Reading a Nanobody Interface on an HPt Domain

The target is an HPt domain-containing protein from the Terrabacteria group, and the residues that matter here lie mostly on its helices. HPt domains relay phosphoryl groups in bacterial signaling.

Target sequence: MDREQQVKLNFLEEAEAYYDRMESALLGGRQGDGDASNLDEVLRAAHSIKGGAAMMGFTPLSRVAHRLEDFLKILRARHGLAPLATDLETLLLQGVDSLRRVNQQHRLGRVVEESWLEREVYPPLRH

The binder is a nanobody of 113 residues.

Starting design: DVQLQASGGGSVQAGGSLRLSCVASQNVSSFSVMGWYRQVPGSQRERVALITRTHTKYAGSVEGRFTISRDNAKNSIYLQMNNLKPEDSAVYYCRALSAGDYWGQGTQVTVSS

Predicted structure:
Amino acid sequence: MDREQQVKLNFLEEAEAYYDRMESALLGGRQGDGDASNLDEVLRAAHSIKGGAAMMGFTPLSRVAHRLEDFLKILRARHGLAPLATDLETLLLQGVDSLRRVNQQHRLGRVVEESWLEREVYPPLRH
Amino acid sequence: DVQLQASGGGSVQAGGSLRLSCVASQNVSSFSVMGWYRQVPGSQRERVALITRTHTKYAGSVEGRFTISRDNAKNSIYLQMNNLKPEDSAVYYCRALSAGDYWGQGTQVTVSS
């Protein structure tokens, strides 16, 4: 395996930890805690995936991360530090799942087609 | 299009147990966000339990009594409900989120005093 491919695969493996942290931040971390969310932590992770994926040439992954980042910025502007409604929390978890699904396609060496992204990954986001 | 079939409801006495099952018509794999919701007539549906690839979360009123689990090979999730209380009586719905947002038809749970 050449060195460039190994660096790209290492990125995709490291990205899984970002998705885990995003889910933990959205779900409030520990059992028994109130519904607290840290949108800033999720936003920073989405931003990091967007930039890292672009640098590694994983354009589909970068695009999904960018869309999630944009949605998070809108939510932060509307809600500030207020706890997320259950429906918004669920939509954000769906967004993190979309990152994992695209990440998995890249790990398997599959071509991620735009039609697949439009059908399976890009749910409409609300303002 | 995903269809979800919920089952396992019934009548039990307080302190009893039930296990709910939800079978998806298509592979909803480890990338899906799935959960159980319940509704008493005249109220909105409330989330009881949620499962992702790596995490679970429960409503405070059921924590320690209910357990959500997933069997990806069977395209199913389950809700083990222990130490049931009369206030747990409701229609229970499963939900799956992937590209779309899908709900099962529901299964009735009735807990007698």

Structures and binding calls alike are computed, not measured in a laboratory.

In the starting model, the middle of the binder sits on a surface that mixes acidic and greasy residues. Binder R47 and K57 form salt bridges with target E89, and R53 forms one with target E16 while lying near the like-charged R100. T52 and T54 hydrogen-bond to target E23, and H55 to S24. V33 and L50 pack against target L93, and L97 against T90 and Q94. The backbones of S32 and S98 hydrogen-bond to target D97 and Q94, and A99 rests against E120. Each candidate below changes the current lead, and replaces it only if predicted to bind better.

What happens with T52H + Y58F? T52 hydrogen-bonds to target E23 and packs against it, while Y58 has no lasting contact with the target. The pair outperforms the starting design in silico and becomes the current lead. H52 now packs against target E23, L93 and D97 and hydrogen-bonds to D97, and R53 shifts its salt bridge to E23. F58 still makes no lasting contact. The larger, polar histidine ring probably helps by reaching more of the surface, though the pair was not separated.

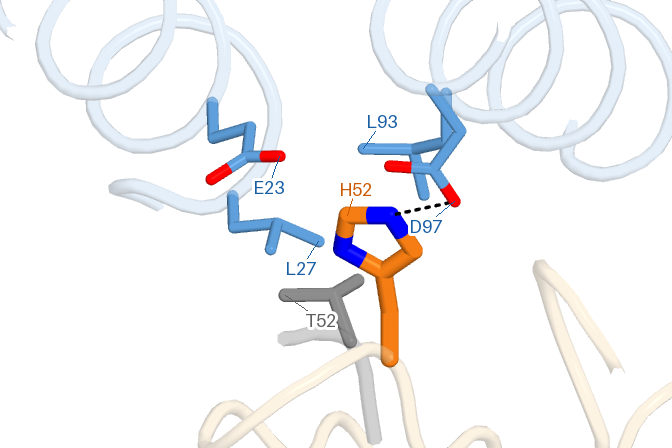
The T52H mutation beside target residues E23, L27, L93 and D97, with the old side chain in gray, the new one in orange and the target in blue. The close-ups each come from a single predicted structure, whose polar contacts are dashed; the text follows the consensus of the predictions, so the two can differ.

Can the lead accept R53S + K57R? R53 holds a salt bridge with target E23 and packs against R100; K57 pairs with target E89. Computed binding goes down sharply, and the lead stays. The model no longer settles on a dependable placement, so there are no new contacts to read. Serine cannot replace the charge R53 offers E23, a likely part of the loss, but K57R came along with it.

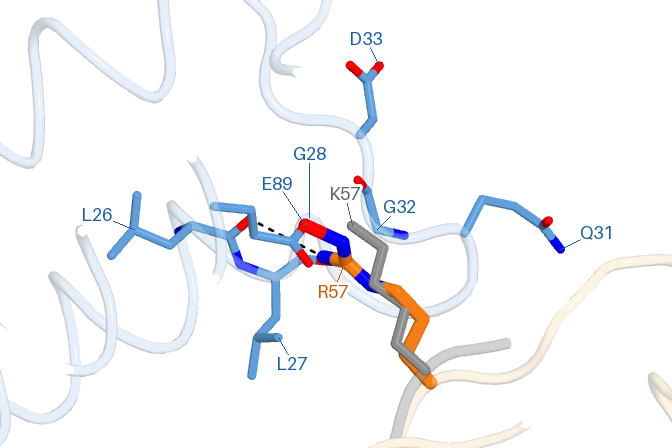
The K57R mutation near target residues L26, L27, G28, Q31, G32, D33 and E89.

What of V33L + K57E? V33 packs against target T90, and K57 forms its salt bridge with E89. The combination is predicted to be severely deleterious, so the lead is kept. Its pose is unreliable. Glutamate at 57 would set a negative charge near the negative E89, a plausible cause, although V33L may contribute.

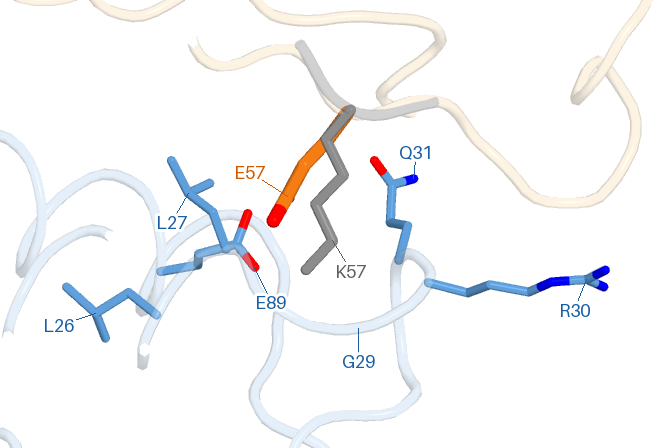
The K57E variant laid onto the earlier design's pose, with target residues L26, L27, G29, R30, Q31 and E89.

Does L50S + A59M fare any differently? L50 lightly brushes target L27, E89, T90 and L93, and A59 has no lasting contact. This candidate underperforms the lead in silico by a wide margin and is dropped, again without a trustworthy pose. Trading a greasy side chain for a small polar one beside L27 and L93 may be costly, but the effect of A59M cannot be separated.

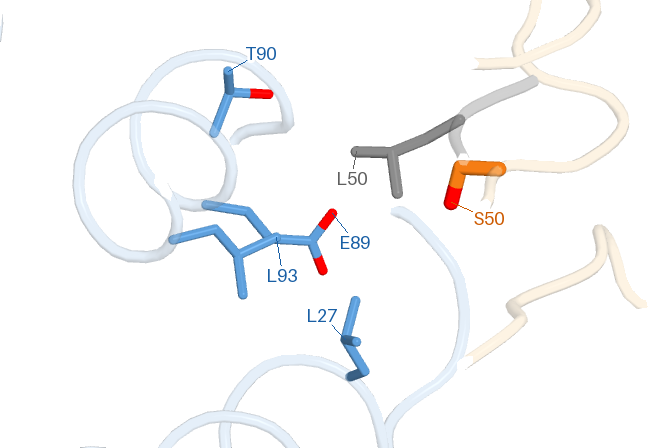
The L50S mutation beside target residues L27, E89, T90 and L93.

Next comes H52T + R53S. H52 packs against target E23, L93 and D97 and hydrogen-bonds to D97; R53 forms the salt bridge with E23. Is this region replaceable? Together the mutations are computed to be highly unfavorable, and the lead stands. No dependable placement emerges. The likely reason is the loss of both the ring and the positive charge, in shares that remain unknown.

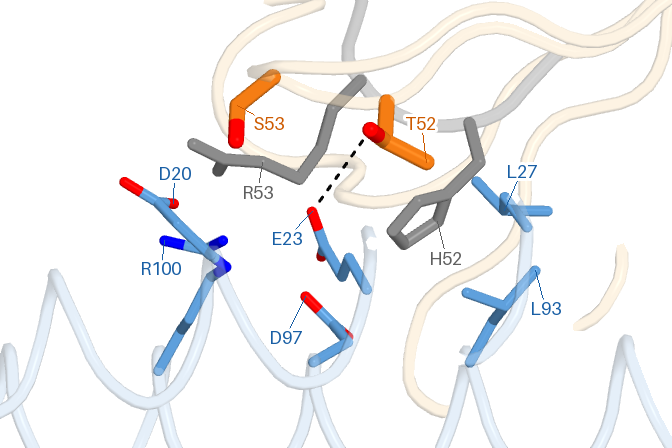
The H52T and R53S mutations with target residues D20, E23, L27, L93, D97 and R100.

How does V33E behave alone, where V33 packs against target T90? It is predicted to be neutral, about level with the lead, which is retained. E33 only grazes target T90 and L93. K57 gains a hydrogen bond to the backbone of target L26, while R47 loses its hydrogen bond to T90 and H52 its packing against D97. Small gains and losses may simply cancel.

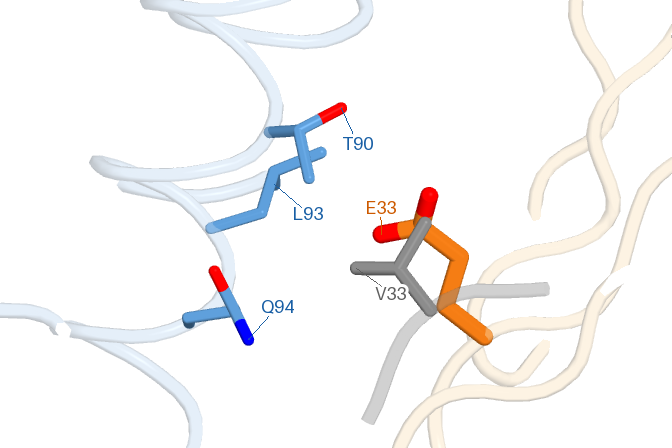
The V33E mutation near target residues T90, L93 and Q94.

R95 makes only slight contact with target D87. Does R95Y matter, then? Computed binding goes down by a large amount, and the lead is unchanged. The model gives no reliable pose. Tyrosine removes a positive charge near an acidic residue, but so slight a contact does not explain so large a drop.

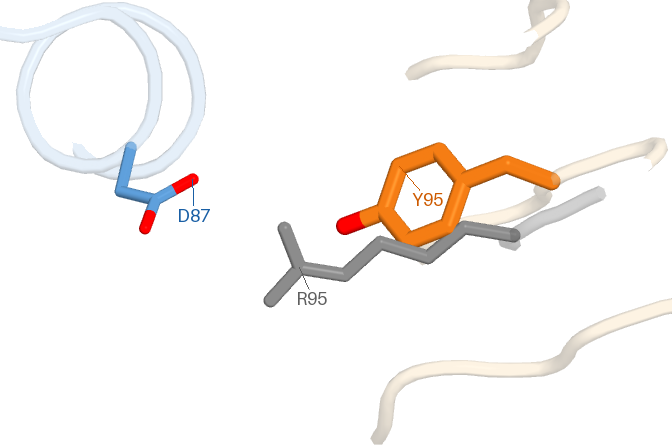
The R95Y mutation beside target residue D87.

Consider H52L + A99K, which replaces the ring that hydrogen-bonds to target D97 and the small side chain resting against target E120. Is the exchange worthwhile? It is probably unfavorable by computation, with some doubt, and the lead remains. The pose shifts. K99 gains a salt bridge with E120, and L52 packs against target E23 and L27, but R53 loses its salt bridge with E23 and R47 its packing against T86. The new charge pair perhaps fails to repay those losses.

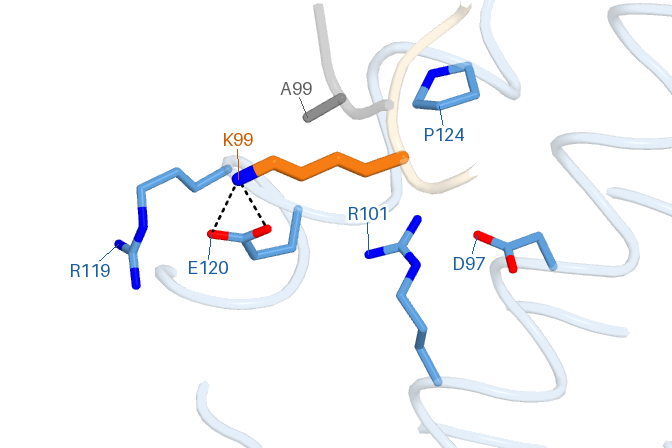
The A99K mutation with target residues D97, R101, R119, E120 and P124.

And S32N + K57H? S32 hydrogen-bonds to target D97, and K57 pairs with target E89. The pair is predicted to be strongly damaging, so nothing carries forward. No trustworthy placement is found. Histidine is a weaker carrier of positive charge than lysine, which may undercut the pairing with E89, but S32N could be responsible too.

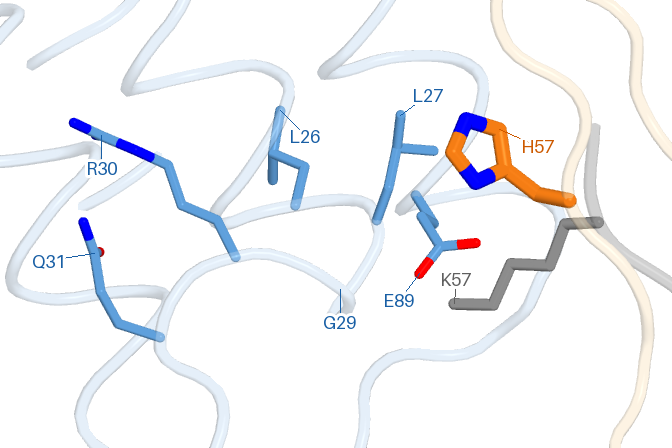
The K57H mutation near target residues L26, L27, G29, R30, Q31 and E89.

What does R53H do by itself? The arginine forms a salt bridge with target E23 and packs against R100, despite their like charges. This single mutation is computed to be highly unfavorable, and the lead holds. The model cannot place the variant dependably. Histidine is shorter and often uncharged, so it probably answers E23 poorly.

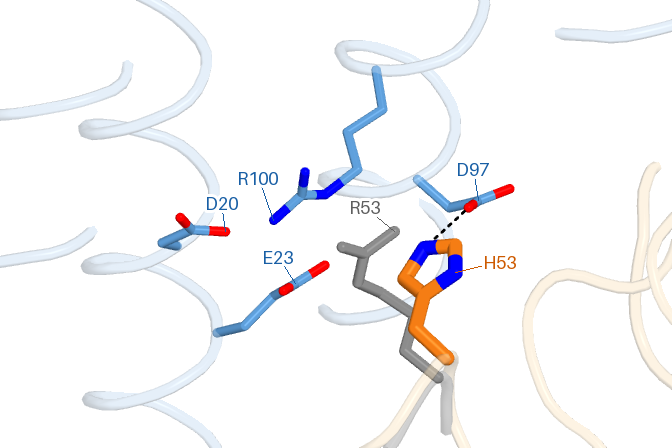
The R53H mutation beside target residues D20, E23, D97 and R100.

Now take V33E + H55R. V33 packs against target T90 and H55 against target L27. Do the two work together? The candidate is predicted to be advantageous and becomes the current lead. R55 forms a salt bridge with target E23 and packs against S24 and L27. E33 lies near the like-charged D97, and the contacts of L97 and S98 with Q94 disappear. Since V33E alone was neutral, the added positive charge at 55 is the likelier source of the gain, at least alongside E33.

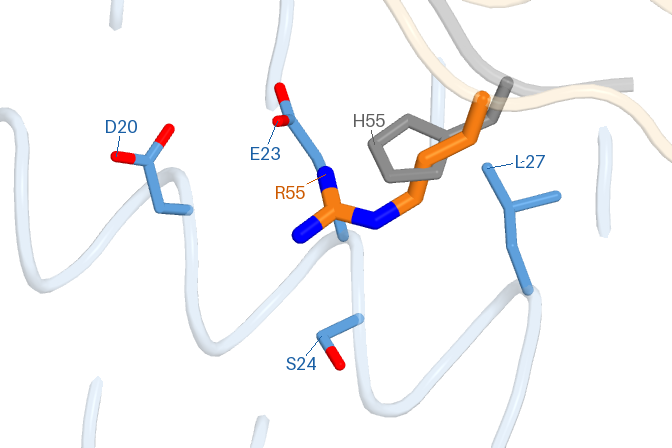
The H55R mutation with target residues D20, E23, S24 and L27.

On this new lead, is H52N + R53H tolerated? H52 packs against target E23, L27, L93 and D97 and hydrogen-bonds to D97, while R53 pairs with E23. The candidate falls far behind the lead in silico and is set aside, with no reliable pose. Asparagine is smaller than histidine and may cover less surface, but R53H was already costly alone on the earlier lead.

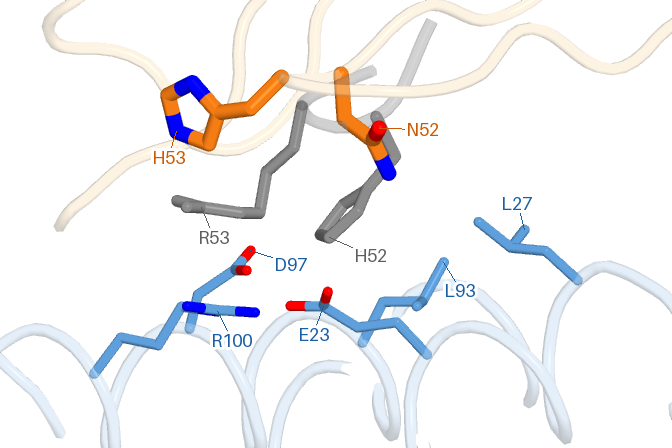
The H52N and R53H variant laid onto the earlier design's pose, with target residues E23, L27, L93, D97 and R100.

E33D + R53H shortens the acid near target D97 and replaces the arginine paired with target E23. What follows? Computed binding goes down, and the lead stays. D33 remains near the like-charged D97, while H53 hydrogen-bonds to D97 instead of forming a salt bridge with E23. Losing that charge pair is a reasonable explanation, though E33D may add to it.

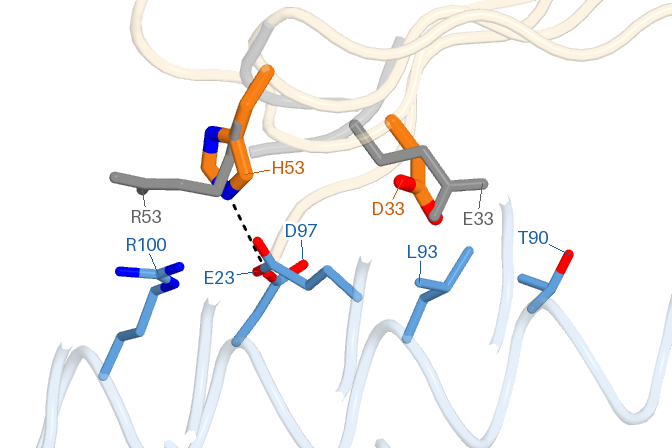
The E33D and R53H mutations near target residues E23, T90, L93, D97 and R100.

Can a residue with no lasting target contact still matter? D101L tests one. The mutation is predicted to be deleterious, and the lead is kept. L101 makes no lasting contact either, while E33 gains a hydrogen bond to target T90, and R47 packs against target Q31 and hydrogen-bonds to it through its backbone. These contacts do not explain the decline.

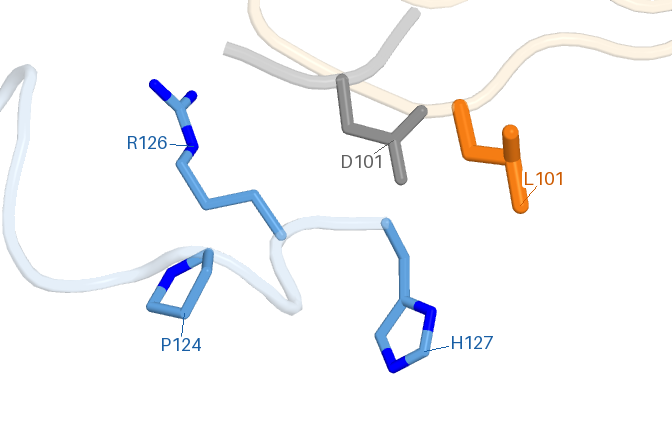
The D101L mutation with target residues P124, R126 and H127.

What if L50V + R55Q trims two side chains? L50 lightly brushes target L27, E89 and L93; R55 forms the salt bridge with target E23 and packs against S24 and L27. The pair is computed to be very unfavorable, so the lead is unchanged. V50 has no lasting contact, and Q55 keeps only L27. Glutamine is polar but uncharged, so losing the attraction to E23 is a likely factor, with L50V not excluded.

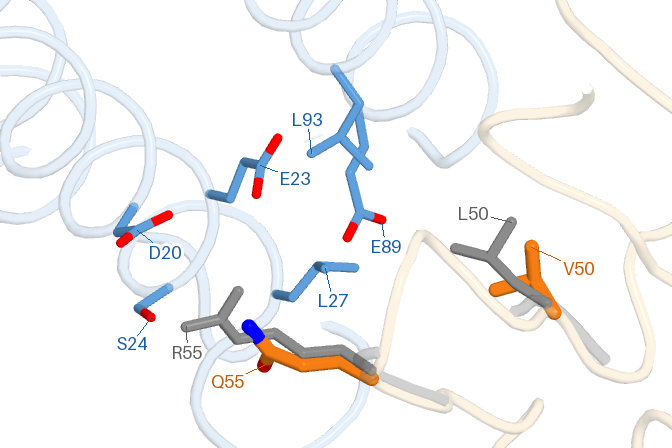
The L50V and R55Q mutations with target residues D20, E23, S24, L27, E89 and L93.

E33V + H52T returns both positions to their starting residues. E33 lies near target D97, and H52 packs against four target residues and hydrogen-bonds to D97. Is the older chemistry just as good here? It is predicted to be markedly damaging, and the lead stands. V33 packs against target L93, and T52 hydrogen-bonds to E23, but R53 loses its salt bridge with E23 and R55 its packing against L27. The smaller T52 may support this surface less well, though the two reversions were not separated.

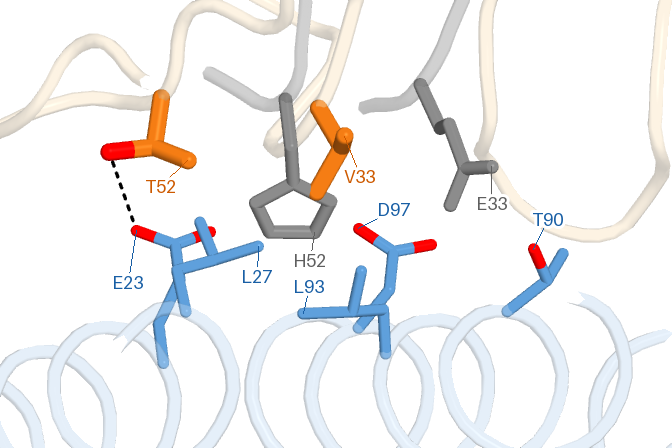
The E33V and H52T mutations near target residues E23, L27, T90, L93 and D97.

R53K + R95Y keeps a positive charge at 53, where arginine pairs with target E23, and removes one at 95, where arginine slightly touches target T90. Does the kept charge suffice? The candidate underperforms heavily in silico and is not adopted, and its placement is unreliable. R95Y alone was similarly costly on the earlier lead, so this result says little about lysine at 53.

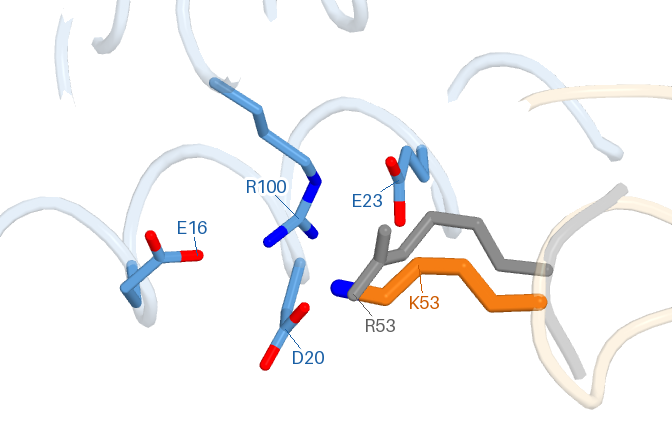
The R53K mutation beside target residues E16, D20, E23 and R100.

S32 hydrogen-bonds to the acidic target residue D97. Would S32R, with its positive charge, do better? It is computed to be unfavorable, and the lead remains. R32 packs against D97 but loses the hydrogen bond and shows no salt bridge, even as E33 gains a hydrogen bond to target T90. Opposite charge is evidently not enough here; the bulk of arginine may be a poor fit.

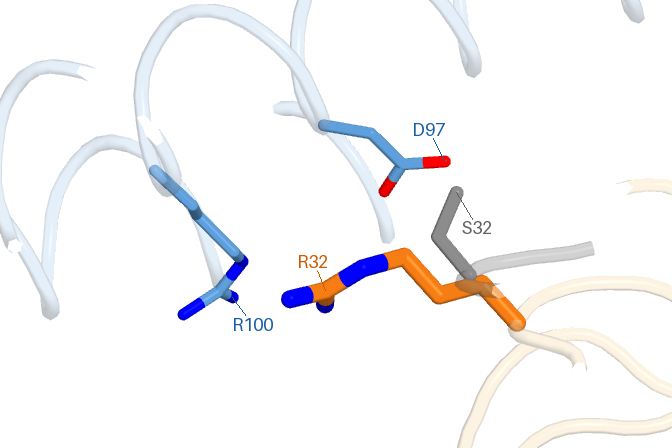
The S32R mutation with target residues D97 and R100.

What if the same position is emptied instead, with S32G giving up the side chain that hydrogen-bonds to target D97? The mutation is predicted to be beneficial, and this candidate becomes the current lead. G32 barely meets D97, while E33 hydrogen-bonds to target T90 and packs against it, and L50 packs against L27. Less bulk at 32 may let its neighbors settle better, but the E33 hydrogen bond also appeared with S32R, so it cannot explain the gain alone.

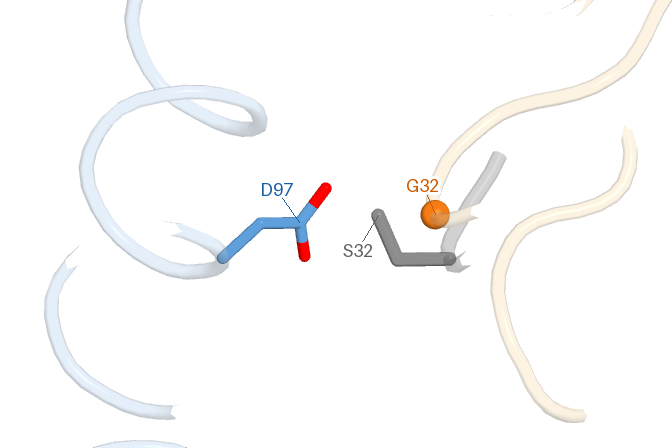
The S32G mutation beside target residue D97.

That last lead is the overall best: the starting design with S32G, V33E, T52H, H55R and Y58F. Its computed binding is far above the start, with a confidently modeled interface.

Final design: DVQLQASGGGSVQAGGSLRLSCVASQNVSSFGEMGWYRQVPGSQRERVALIHRTRTKFAGSVEGRFTISRDNAKNSIYLQMNNLKPEDSAVYYCRALSAGDYWGQGTQVTVSS

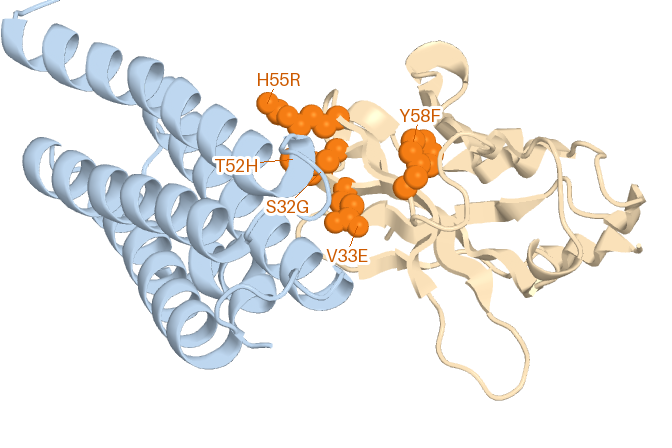
The whole final complex, with the target in pale blue, the binder in pale orange and the side chains that differ from the start as orange spheres.

What does this target want from a binder? The predictions favor positive side chains facing its acidic residues. R53 answers target E23, and even histidine alone is costly there. R55 meets the same glutamate and also covers S24 and L27; its gain came alongside E33, and its one replacement, glutamine, came with L50V. R47 and K57 pair with target E89. Every change at 57, even to arginine, came with a partner and fared badly, so keeping lysine is prudent rather than proven.

Position 52 favors a ring that can both pack and hydrogen-bond: H52 spans target E23, L27, L93 and D97. Threonine, asparagine and leucine all looked worse there, though always in company and, for leucine, with some doubt. L50 and L97 supply greasy contact, against target L27 and against T90 and Q94; serine and valine at 50 did poorly, again with partners.

Near target D97, position 32 favors glycine over serine and serine over arginine, so small size appears to count for more than opposite charge. E33 is acceptable beside it, and in the final model hydrogen-bonds to target T90.

The predictions advise against giving up positive charge opposite E23, adding bulk at 32, or placing an acid at 57 near E89. They also favor leaving R95 and D101 alone: each was costly to change by itself, for reasons the visible contacts do not supply.